# A minibinder against a DUF4426 domain-containing protein

A helical arginine marks this site on the target, a DUF4426 domain-containing protein from Rhodanobacteraceae: both its side chain and its backbone meet the 93-residue starting minibinder. All structures and outcomes here are computed, with nothing measured at the bench.

Target: MTRTIALAAWLLALLPAAATAQQHEAGGYTILYSVLPADRLHPEVARRYGVERSERRALLTVIVRRTQGDGSDPAVPARIEGTAQSLLGEPLPLRFREVRGEDAIDYLAEIPLRRPDTWRFTLQVRPEGGSTETVRFQREFPAD

Starting binder: MRRKYPGYWFIKQHLDVDEADELAEAHRSGEGFEEAIGEALEILRERGVPVTIEDAAKAILVLLKADDPDLDEEEVLERIERALREAERRLRR

Folding the sequences together gives this model.
Amino acid sequence: MTRTIALAAWLLALLPAAATAQQHEAGGYTILYSVLPADRLHPEVARRYGVERSERRALLTVIVRRTQGDGSDPAVPARIEGTAQSLLGEPLPLRFREVRGEDAIDYLAEIPLRRPDTWRFTLQVRPEGGSTETVRFQREFPAD
Amino acid sequence: MRRKYPGYWFIKQHLDVDEADELAEAHRSGEGFEEAIGEALEILRERGVPVTIEDAAKAILVLLKADDPDLDEEEVLERIERALREAERRLRR
């Protein structure tokens, strides 16, 4: 009897629609990315990242890891360029800055945030030692 | 030597200010701390965040230190890790 499995799979499919972090695997690398409203960040995270908490901004974070058979998957430097486009506006070039920590390399860009809106992202990510990968995704920001 | 997982700041950003405040309150009061830790793990996984117990524990510890800078890091980290391992066992069932 697999009815329980089908229900769980259905519920999990609904949950990823609310997911804030996503992955793109290509070329021996995993690209992790998320877009969060800046006012949702804990003050210590905002301070560490140098981001002002605000209802009118969202933070795009990108991390690149090299896939390894032992599962260590170290963070690697990358060159990242891209654009973000609101459905209601013109494309916005993204400006990334790098924040490093203990074996962590986070790439941060900010976009203006209005609600409701949907933003489309196109990123060109070139891991150090690897080829350029194109990552495309959307984020919805519903009305309050 | 244990590998430091470079993503714990990435993990930490996915617990929002309200969720972090609930963790801090549970820690201060001593009531429901282990349950709050387990909920944090569930939230991170529902949001697609790839986590290890060690990295999740470090992320939570950083949030708690912001609220209570004088906490005993070793003691609190051990409590967090224990709670996360217990929650993971329940979720695997």

Every substitution is in the binder, and each mutant is built on and compared with the incumbent, the best design so far.

## Helices 1 and 4

Would Y8F hurt the binder's predicted grip?

Result: No, it should hold steady, and the incumbent stays. Y8, in helix 1, only grazes target E102, and phenylalanine finds no lasting partner, so the hydroxyl seems dispensable. Binder W9 gains a backbone hydrogen bond to target Y49.

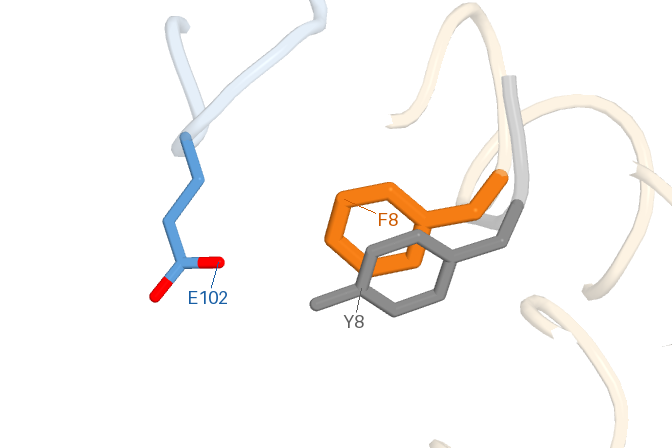
Y8F near target E102, with the old side chain gray, the new one orange and the target blue. These views use one predicted model apiece and draw its polar contacts as dashes; the text follows the consensus of the predictions, so the two can differ.

Does R3K+Y8W+A66K improve predicted binding?

Result: No, it declines sharply, and the binder cannot be placed reliably. Loop residue R3 has no steady contact to lose and Y8 very little, while A66, in helix 4, rests against target E44. No single substitution can be blamed.

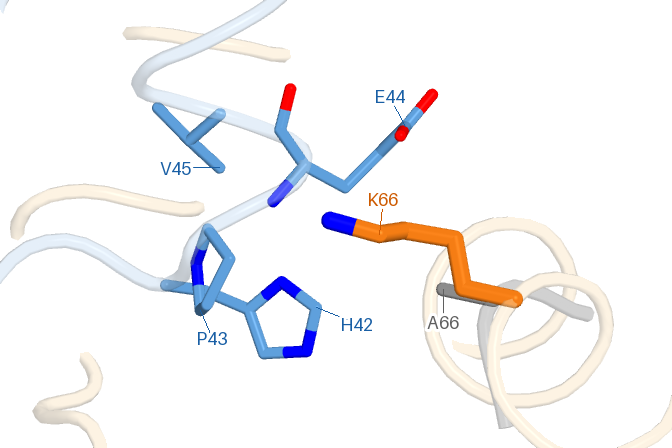
A66K laid onto the incumbent's pose, beside target H42, P43, E44 and V45.

Would one expect L63Q to bind less well than the incumbent?

Result: Yes, predicted binding is far weaker. L63, in helix 4, lies against target H42, and glutamine leaves no dependable pose. The histidine ring probably prefers a nonpolar neighbor.

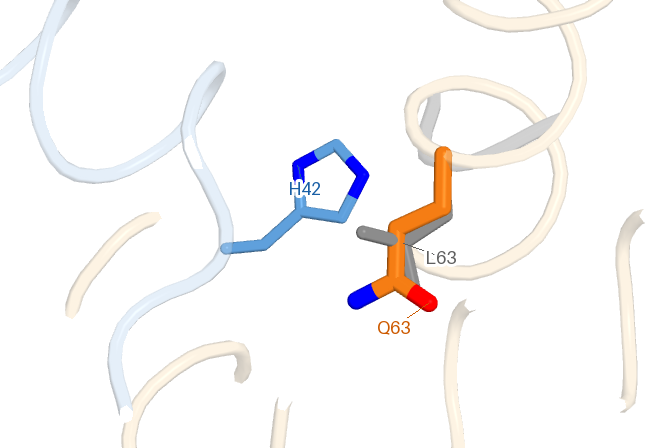
L63Q laid onto the incumbent's pose, beside target H42.

## The loop after helix 3 and the neighboring helices

Up, down or flat: where does V49L send predicted binding?

Result: Down. Loop residue V49 has no stable target contact, yet leucine makes the pose uncertain. The contacts do not explain this loss.

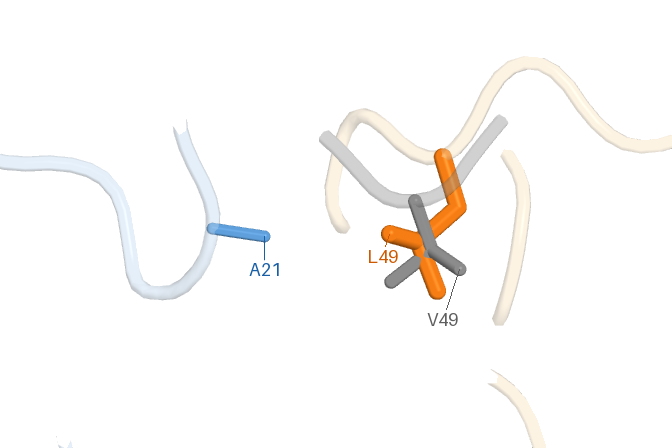
V49L near target A21.

What is the net predicted effect of R3V+V17Y+G48N?

Result: A large loss in modelled binding, with no credible pose. V17, in helix 2, touches target H42 and hydrogen-bonds to target R40, backbone to backbone; binder loop residue G48 skims target A19. Tyrosine may be too bulky, though its effect is not isolated.

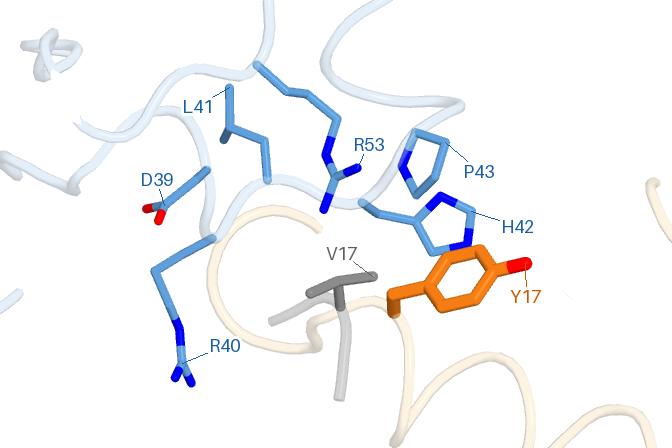
V17Y among target R40, L41, H42, P43 and R53.

Would Q13H loosen the modelled grip?

Result: Yes, greatly. Q13, in helix 1, lies against target L36 and hydrogen-bonds to target T61. With histidine the pose becomes unreliable, perhaps because a rigid ring fits this space poorly.

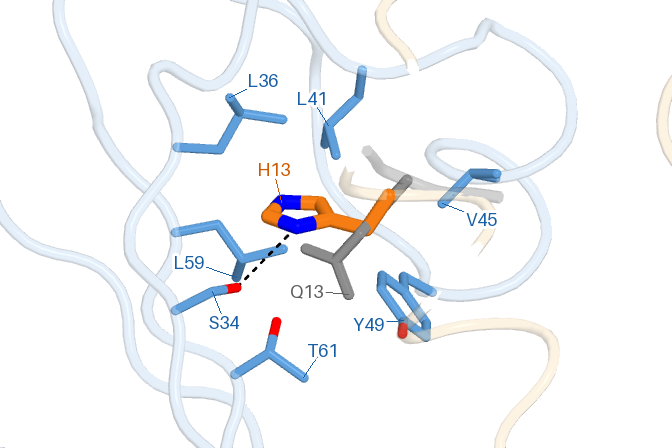
Q13H among target L36, V45, Y49 and T61.

## Helix 3 and the wider binding face

Is A20L+E46W+L63R predicted to improve on the incumbent?

Result: No, computed binding falls steeply, and no trustworthy pose emerges. Binder A20 and L63 both contact target H42, whereas E46, in helix 3, has no steady partner. Losing L63 is a plausible cause, given L63Q, but the other substitutions may contribute.

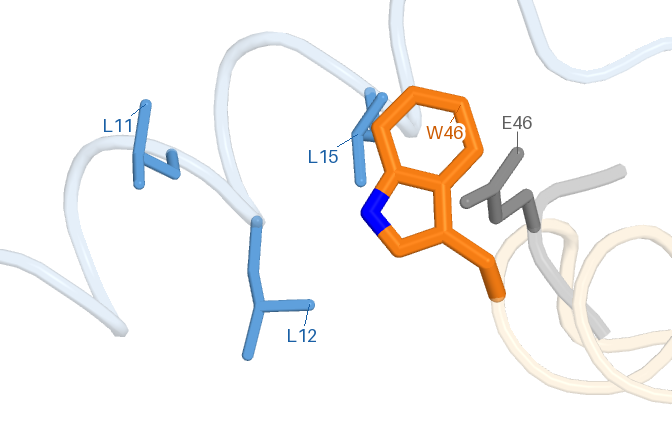
E46W laid onto the incumbent's pose, near target L11, L12 and L15.

Is E46R predicted to bind the target less well than the incumbent?

Result: No, better binding is predicted, and this mutant becomes the incumbent. Neither side chain holds the target steadily, so the charge reversal may act indirectly. Binder K4 and Y5 now engage target D103 and binder P6 reaches target P74, while binder W9 leaves target E44.

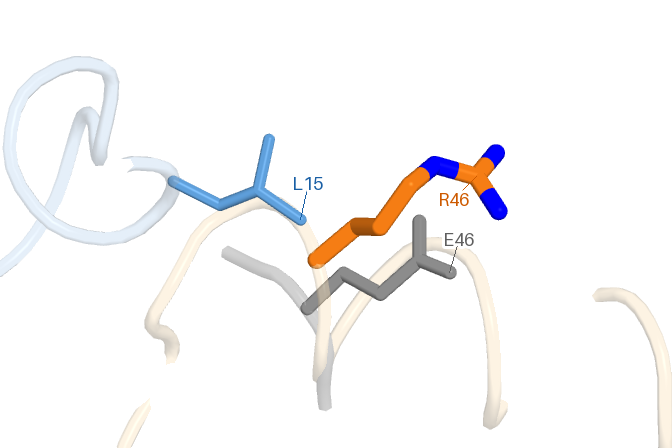
E46R near target L15.

Does K12E+Q13L+R47K move predicted binding up, move it down or leave it flat?

Result: Up, by a wide margin, and all three substitutions carry forward. In helix 1, K12's salt bridge to target E44 gives way to one between E12 and target R48. L13 gives up the hydrogen bond to target T61 but adds packing against target V45 and Y49, suggesting that this pocket suits a hydrophobic side chain.

In helix 3, R47 sits near the like-charged target R40. K47 avoids that encounter and extends its backbone hydrogen bonding from target T20 to A21 as well. The credit cannot be divided among the three.

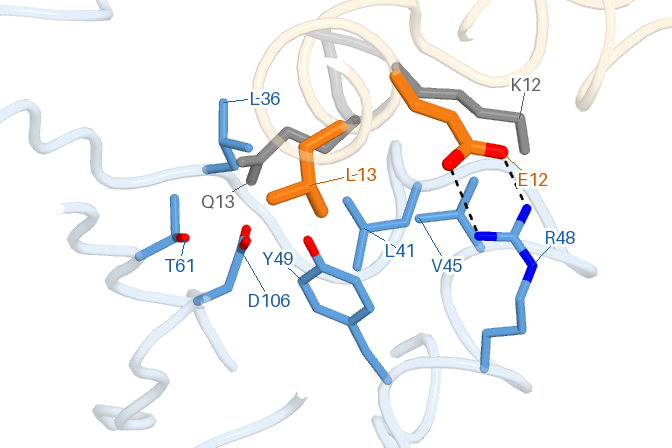
Q13L and K12E with target L36, V45, R48, Y49 and T61.

## The start of helix 2

What net effect does V17G have on computed binding?

Result: A large loss, with no reliable pose. V17 now both packs against target R40 and bonds to its backbone. Glycine could still make that bond, but it removes the packing and probably loosens the helix.

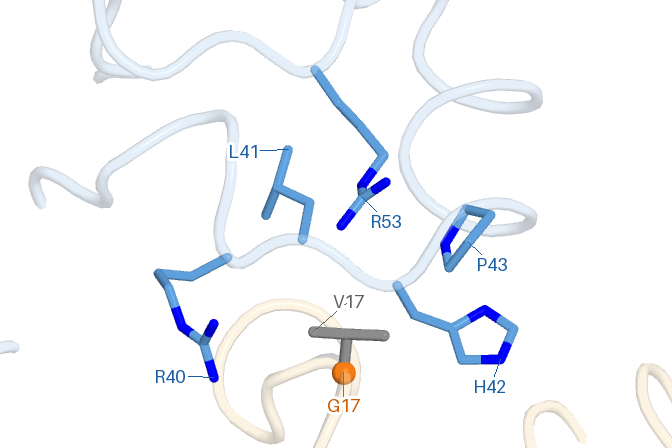
V17G laid onto the incumbent's pose, beside target R40, H42 and P43.

Would R3S+K4R+V17G hurt the predicted grip?

Result: Yes, severely, and the pose is again uncertain. In the binder's opening loop, R3 only brushes target D103 and K4 has no steady partner. V17G is very damaging alone, and the loop substitutions do not rescue it.

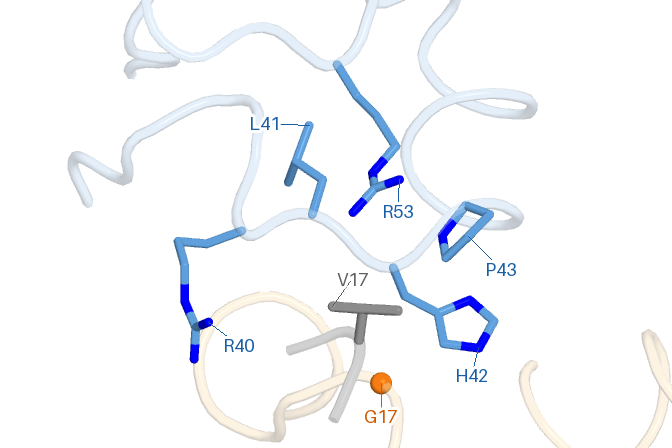
V17G with target R40, L41, H42, P43 and R53.

## Helix 1 and the loop that follows

Does F10Q improve modelled binding?

Result: No, it drops sharply. F10 nestles against target A21, L32, T61 and I63, a largely nonpolar surface, whereas glutamine merely grazes target Y49 and D106. Binder W9 and H14 also lose packing, suggesting that the ring anchors helix 1.

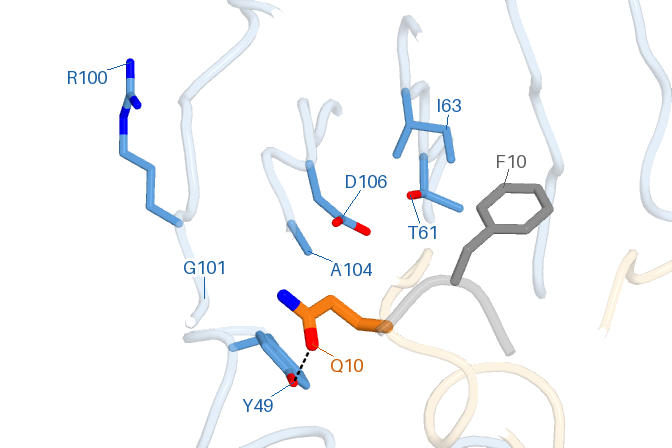
F10Q with target Y49, T61, I63 and D106.

Is D16R expected to bind less well than the incumbent?

Result: Yes, predicted binding is much weaker. Loop residue D16 forms a salt bridge with target R40. Arginine keeps the packing but brings positive charges together, and binder D18 loses its own bridge to that residue.

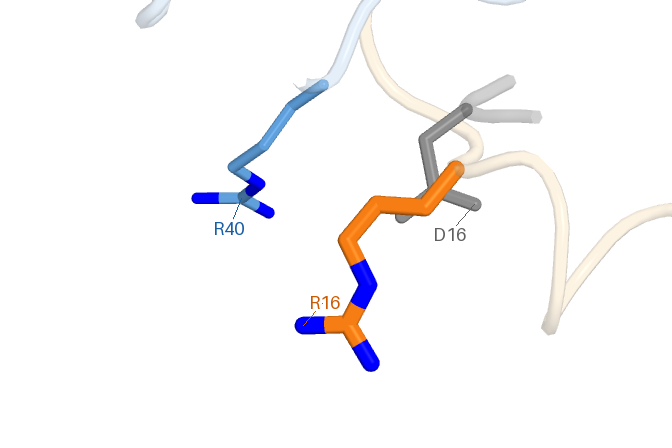
D16R beside target R40.

Up, down or flat: how does D16S affect predicted binding?

Result: Far down. Serine hardly reaches target R40, the binder shifts, and its L13 leaves target L36. Since a neutral residue also fares badly, the salt bridge itself probably matters.

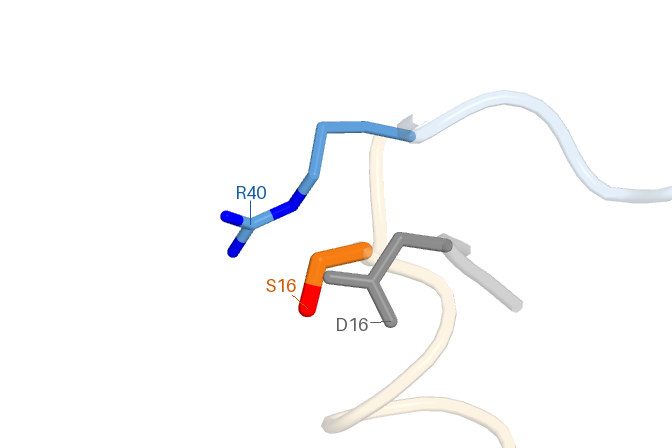
D16S beside target R40.

What is the net computed effect of H14T+D21N+K47V?

Result: A large loss in predicted binding. Binder H14 packs against target T20, A21, S34 and L36 and hydrogen-bonds to S34; threonine only brushes T20. Binder V47 touches target A21 but lacks K47's backbone bonds, while position 21 in helix 2 has no steady contact either way. H14T and K47V are the likelier causes, though neither is isolated.

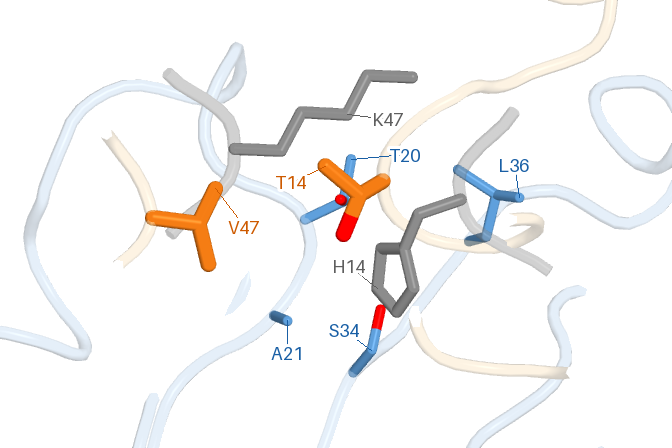
H14T and K47V with target T20, A21, S34 and L36.

Would E12A weaken the modelled grip?

Result: No, it would improve it, and the substitution is kept. Alanine gives up the salt bridge to target R48 and scarcely meets target V45. Binder W9 leaves target V99, R100 and G101 and returns to V45, a contact lost with K12E+Q13L+R47K. Alanine may make room for the tryptophan or steady the helix.

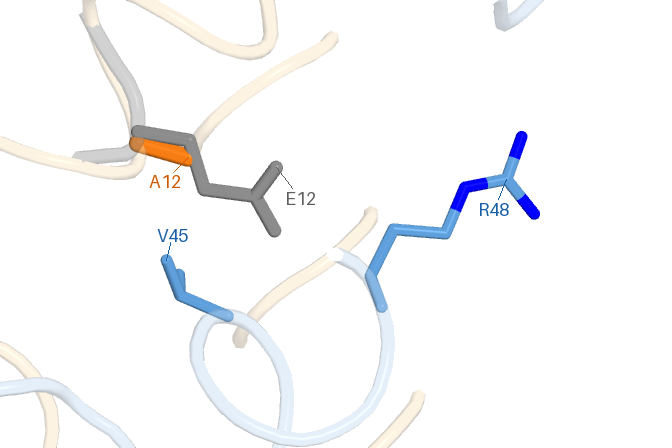
E12A with target V45 and R48.

## The whole interface

The best design carries K12A+Q13L+E46R+R47K. It is predicted to bind far better than the starting binder, with a confidently modelled interface.

Final binder: MRRKYPGYWFIALHLDVDEADELAEAHRSGEGFEEAIGEALEILRRKGVPVTIEDAAKAILVLLKADDPDLDEEEVLERIERALREAERRLRR

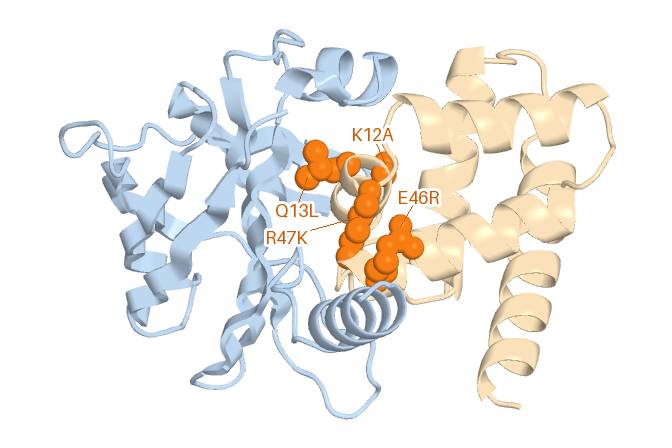
The final complex, with the target pale blue, the binder pale orange and side chains that differ from the start as orange spheres.

The predictions favor a hydrophobic face on binder helix 1, with aromatic F10 against target L32 and I63, W9 against target V45 and Y49, and alanine rather than glutamate at position 12. Near target R40 and H42, they favor an acidic residue at binder position 16 and nonpolar V17 and L63. Binder L13, H14 and K47 also look suitable, though their support comes from combined substitutions, and R46 helps without a steady contact.

They argue against glutamine at binder positions 10 or 63, histidine at 13, glycine at 17, leucine at 49, and giving up the negative charge at 16 that faces target R40.